Mutating a minibinder against bacterial phytanoyl-CoA dioxygenase

Our target was a bacterial phytanoyl-CoA dioxygenase, with this sequence: MQTITASVPSQESAENAILTSAQQHAFAQDGFLILENFISDDICDLLIKRAQMLIDQFEPDAVKTIFSAKDQRHAKNQYFLESGDKIHFFFEEGAIDMHGQLIKEKSLSINKIGHALHDVDPVFNCFSRMHKIASLVRDAGVSHPLLLQSMYICKQPYIGGEVTCHQDSTYIFVKDQPVLGLWFALEDATLENGCLWAIPGGHHGGLKSRSIRDVNDKVSTTVFDNTPWPLEKMVPLEVPRGSVILLHGLSPHMSKENISSKSRHAYTLHVISGQHEYAKDNWLQRSRDFPLKGFV

The minibinder began as: MKRIEDIDPKKLTPEEKLDILEKVLFNPDYPKENDLTKEEYLREARFAFMILEDGDISKEEKKELYKKFKEAA

Every structure and every shift in binding described here came from prediction, and none was measured.

The first mutant carried K59E, and predicted binding was improved. This reversed a charge on the binder's fourth helix, but neither lysine nor glutamate kept in touch with the target, so the contacts did not explain the gain. The mutant became the working design.

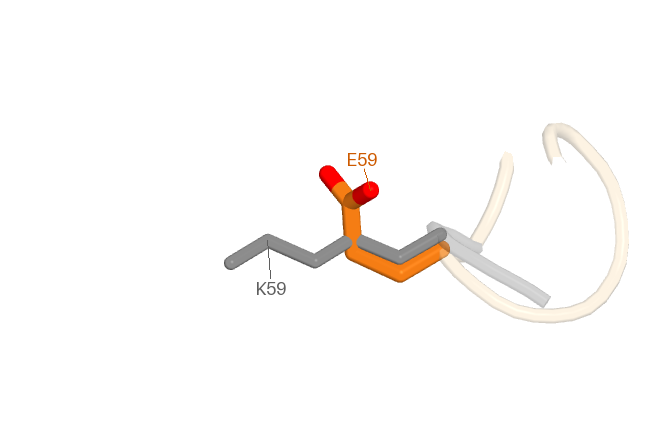
K59E, with no target residue near enough to draw; close-ups show the old side chain in gray, the new in orange and target residues in blue. Only one of the repeated predictions is pictured each time, with dashes for its possible hydrogen bonds; the discussion ignores those that don't recur across predictions.

Next came L42F with Y66M, which reduced predicted binding. In the binder's third helix, F42 lay against target P122 and N125, as the leucine had. In the fourth, methionine gave up the tyrosine's hydrogen bond to target D45 and rested on target D42. New contacts formed with target R50 and L46, but binder E59 also came near the like charge of target D42. Neither mutation could be blamed alone, and both were dropped.

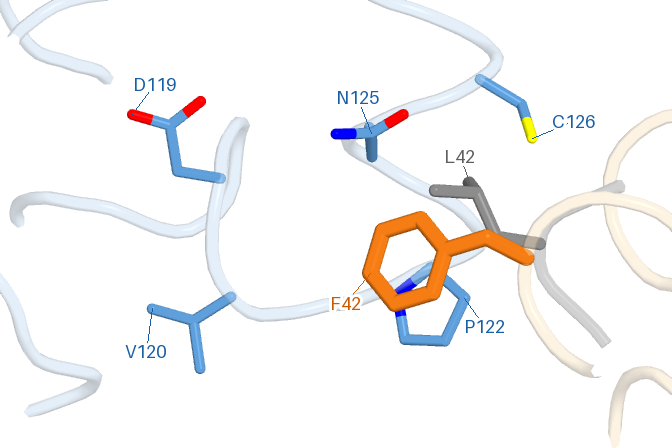
L42F beside target P122, N125 and C126.

With L52F alone, the mutant was expected to be a weaker binder. The leucine, in the third helix, had touched target I43, and the larger ring reached target D42 and L46 too. That broader contact offered no clear reason for the loss, and leucine stayed.

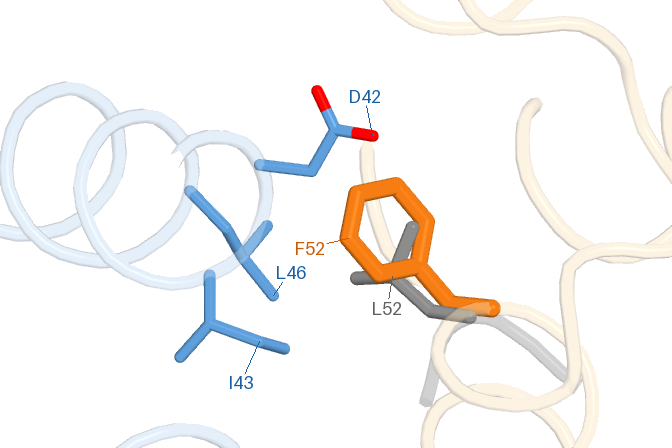
L52F with target D42, I43 and L46, the old binder overlaid on the new pose.

Pairing L42F with F69L reduced predicted binding. Binder F42 kept target N125 but lost P122, while the smaller leucine at 69, in the fourth helix, lost the ring's packing against target D45 and K49. Thinner packing at either site may have been responsible.

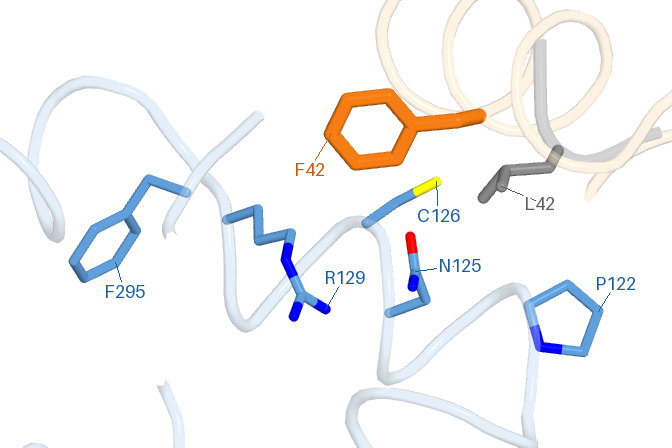
L42F near target P122, N125, C126, R129 and F295.

E5Q together with L52F also gave a weaker predicted binder. Binder position 5, in a loop, had no lasting target contact in either form. This time the ring at 52 traded target I43 for D42 and L46. Meanwhile binder L25 slipped off target L46, and binder E59 approached target D42, either of which could have been costly. The working design still carried only K59E.

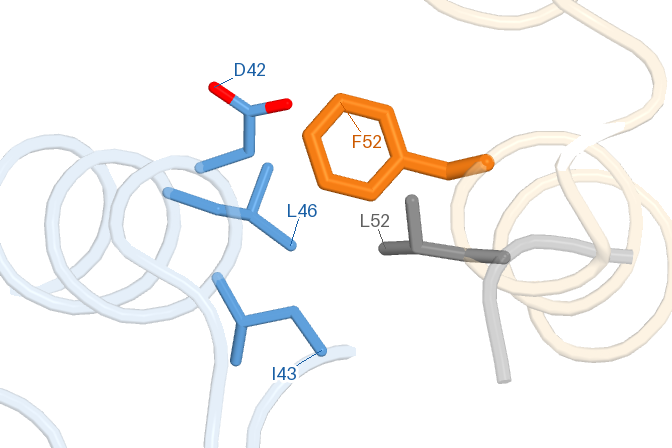
L52F beside target D42, I43 and L46.

When F49N was combined with F69Y, predicted binding was greatly reduced. Binder F49, in the third helix, had nestled among target L46, V123, C126, F127 and M130, and binder F69 had leaned on target D45 and K49. The mutant could not be placed reliably on the target. A small polar asparagine seemed a poor match for that hydrophobic patch, though the tyrosine may have contributed.

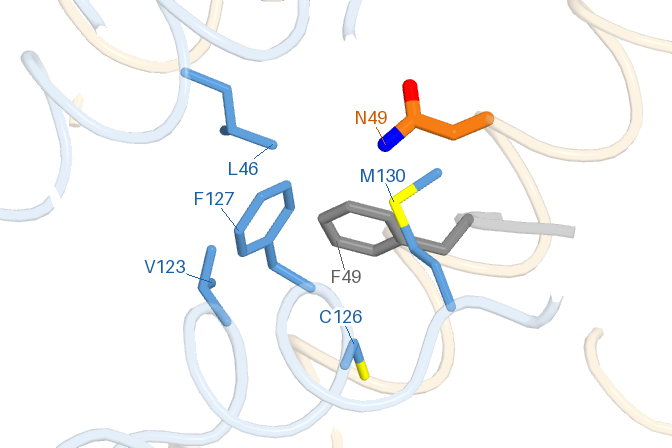
F49N overlaid on the earlier design's pose, with target L46, V123, C126, F127 and M130.

The mutant with L42D and F69Y was expected to be a much weaker binder, and its position on the target was uncertain. Aspartate put a charge where leucine had covered target P122 and N125, and burying a charge is generally costly. But this mutant shared F69Y with the previous one, so the added hydroxyl remained a suspect in both.

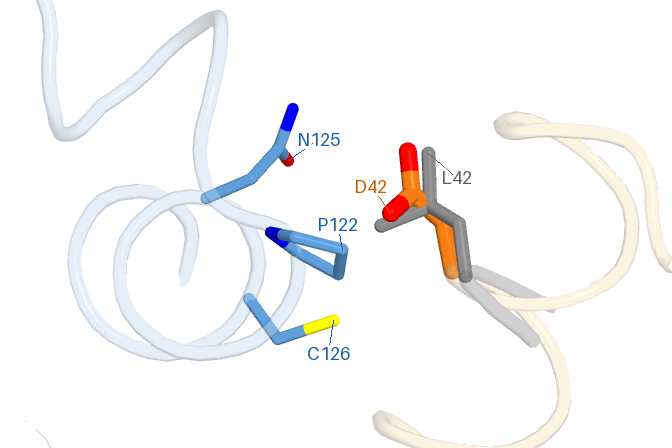
L42D with target P122, N125 and C126.

On its own, Y41H sharply reduced predicted binding. The tyrosine, in the binder's third helix, had rested against target P122; with histidine, no trustworthy arrangement emerged. Aromatic rings often stack well on proline, and the smaller, more polar histidine may have covered it less well. The working design kept its tyrosine.

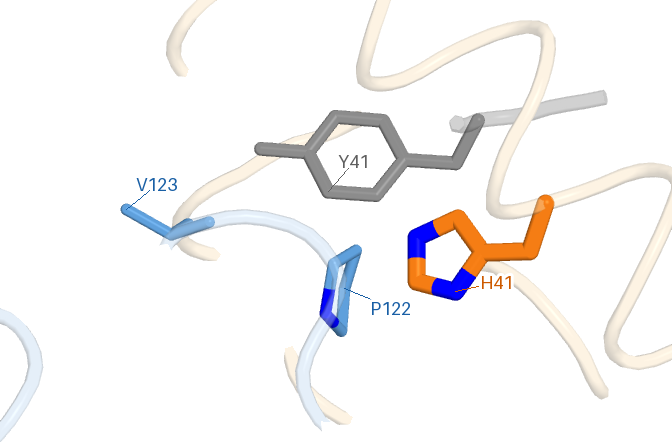
Y41H beside target P122 and V123.

Then came L25F with Y66M, and predicted binding was improved. In the binder's first helix, F25 kept the leucine's contact with target L46, reached V123, and made a backbone hydrogen bond to target R50. Binder M66 exchanged the tyrosine's hydrogen bond to target D45 for packing against target L46. Elsewhere, binder Y41 gained a hydrogen bond to target R50, binder A45 met target P122, and binder F49 met target I43, although binder E53 drew back from target M130.

Fuller burial of the hydrophobic surface around target L46 was a plausible explanation. Neither mutation was tried alone, and Y66M had already appeared in a weaker predicted binder, so the credit went to the pair. Both entered the working design.

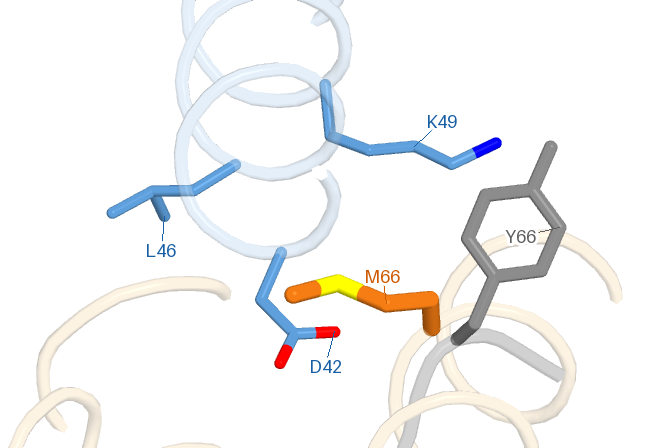
Y66M with target D42, L46 and K49, the old binder overlaid on the new pose.

Y41M and R46Y together left predicted binding far lower, with no dependable model of the complex. Methionine removed the ring that had lain on target P122 and the hydroxyl available to bond with target R50. Tyrosine replaced the flexible third-helix arginine that had touched target C126. The result fitted a need for tyrosine at binder position 41, without clearing R46Y.

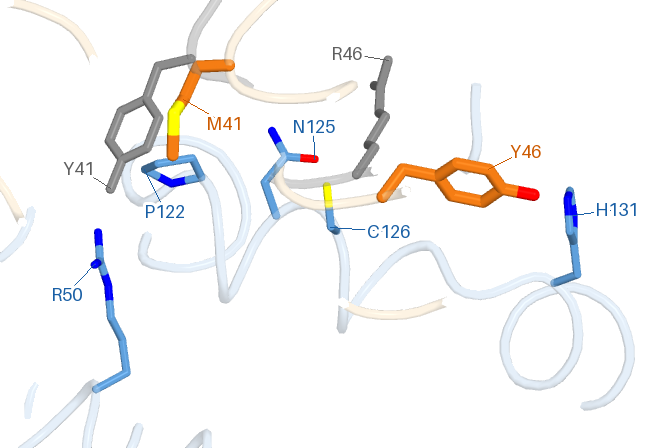
R46Y and Y41M among target R50, P122, N125, C126 and H131.

E5Q and L52F were then made on the current working design, and the mutant was expected to be a stronger binder. Position 5 still made no stable contact. Binder L52 had only grazed target D42, I43 and L46, whereas phenylalanine settled against them all. These same mutations had reduced predicted binding before F25 and M66 arrived. Since both of those binder residues touched target L46, they may have altered the fit there so that a larger ring became useful. E5Q and L52F were carried forward together.

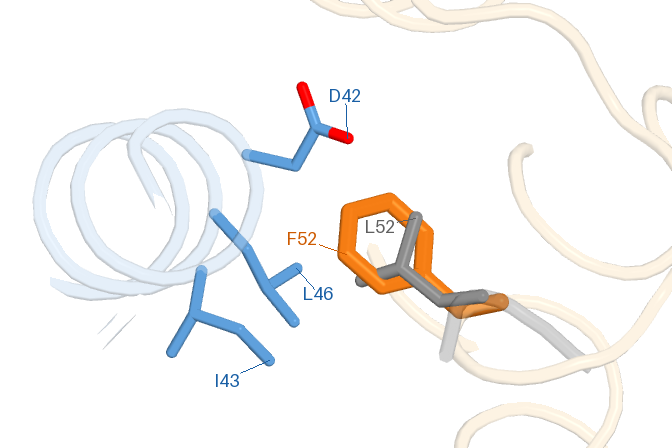
L52F alongside target D42, I43 and L46.

With M50F, predicted binding was greatly reduced. Neither side chain at this third-helix position engaged the target consistently, so the contacts gave no explanation. The rigid ring might have disturbed the binder's own packing, but that was only a guess. Methionine stayed.

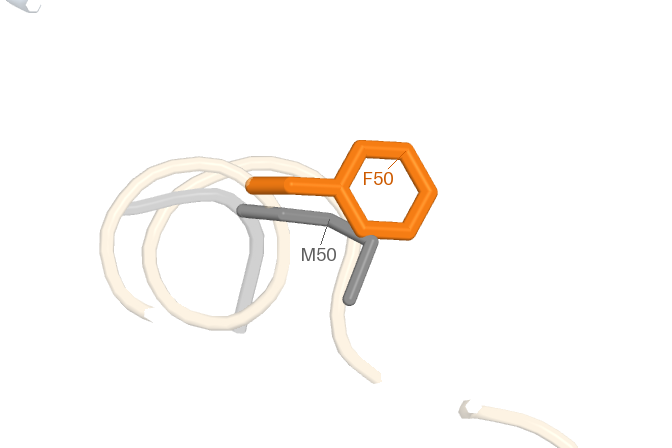
M50F, with no target residue close enough to be shown.

Combining R46F with F52N produced a much weaker predicted binder, whose placement could not be trusted. Binder R46 had lain against target C126, and binder F52 against target D42, I43 and L46. Asparagine probably covered those nonpolar side chains of I43 and L46 poorly, although losing the arginine could also have mattered.

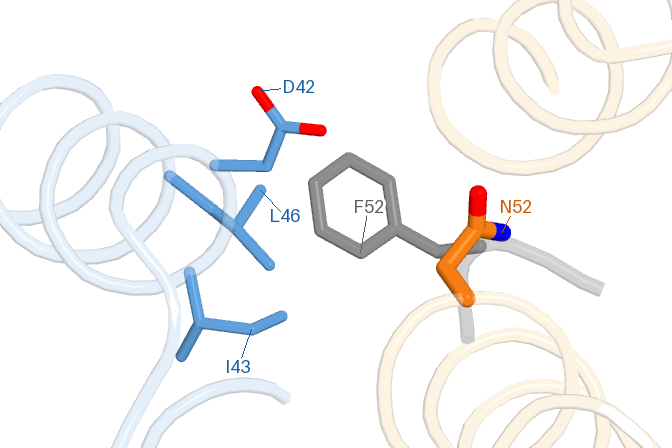
F52N with target D42, I43 and L46.

For E53K with A73K, predicted binding was improved. In the third helix, the glutamate had only brushed target I43 and M130, while lysine packed against I43. At the binder's tail, K73 reached target D56, where alanine had made no regular contact. Binder F49 lost its contact with target I43. Lysine's long carbon chain can supply packing, and its charge may have suited a target helix bearing D42, D45 and D56, though neither new lysine showed a salt bridge. Both were kept, their separate shares unknown.

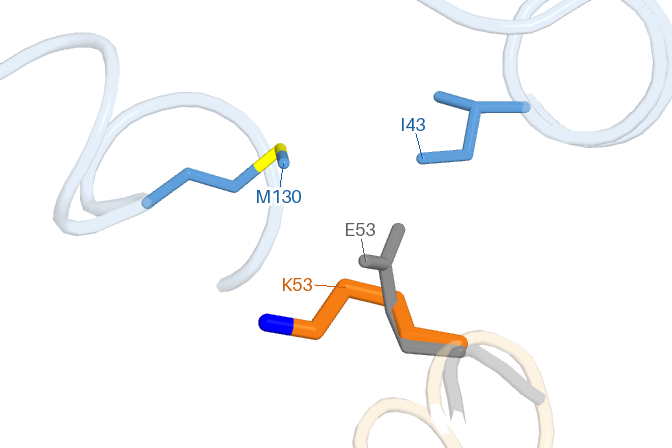
E53K beside target I43 and M130.

That mutant was the best design overall, carrying E5Q, L25F, L52F, E53K, K59E, Y66M and A73K. Its interface was modelled with confidence, and it was expected to be a far stronger binder than the starting design.

Its sequence was: MKRIQDIDPKKLTPEEKLDILEKVFFNPDYPKENDLTKEEYLREARFAFMIFKDGDISEEEKKELMKKFKEAK

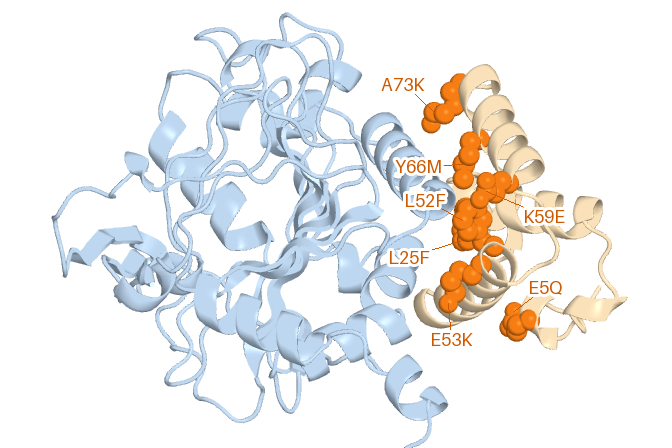
The final complex, with the target in pale blue, the binder in pale orange and side chains that differ from the start as orange spheres.

So what did this target want? The predictions favored generous hydrophobic cover of target I43, L46, V123, C126, F127 and M130, supplied by binder phenylalanines at 25, 26, 49 and 52 and a methionine at 66. The ring at 52 was favored only once F25 and M66 were present. Beside that patch, they favored binder Y41, lying on target P122 and hydrogen bonding to target R50. Binder L42, R46 and F69 also stayed at the interface, though they were only ever replaced in double mutants. At the acidic edges, the favored design used lysines, with binder K62 forming a salt bridge to target D42 and binder K73 meeting target D56.

The predictions argued against histidine at binder position 41 and phenylalanine at 50 and, less directly, against small polar or charged replacements for the hydrophobic residues at 42, 49 and 52. They favored a nonpolar centre with side chains sized to suit their neighbours, and polar partners around its rim.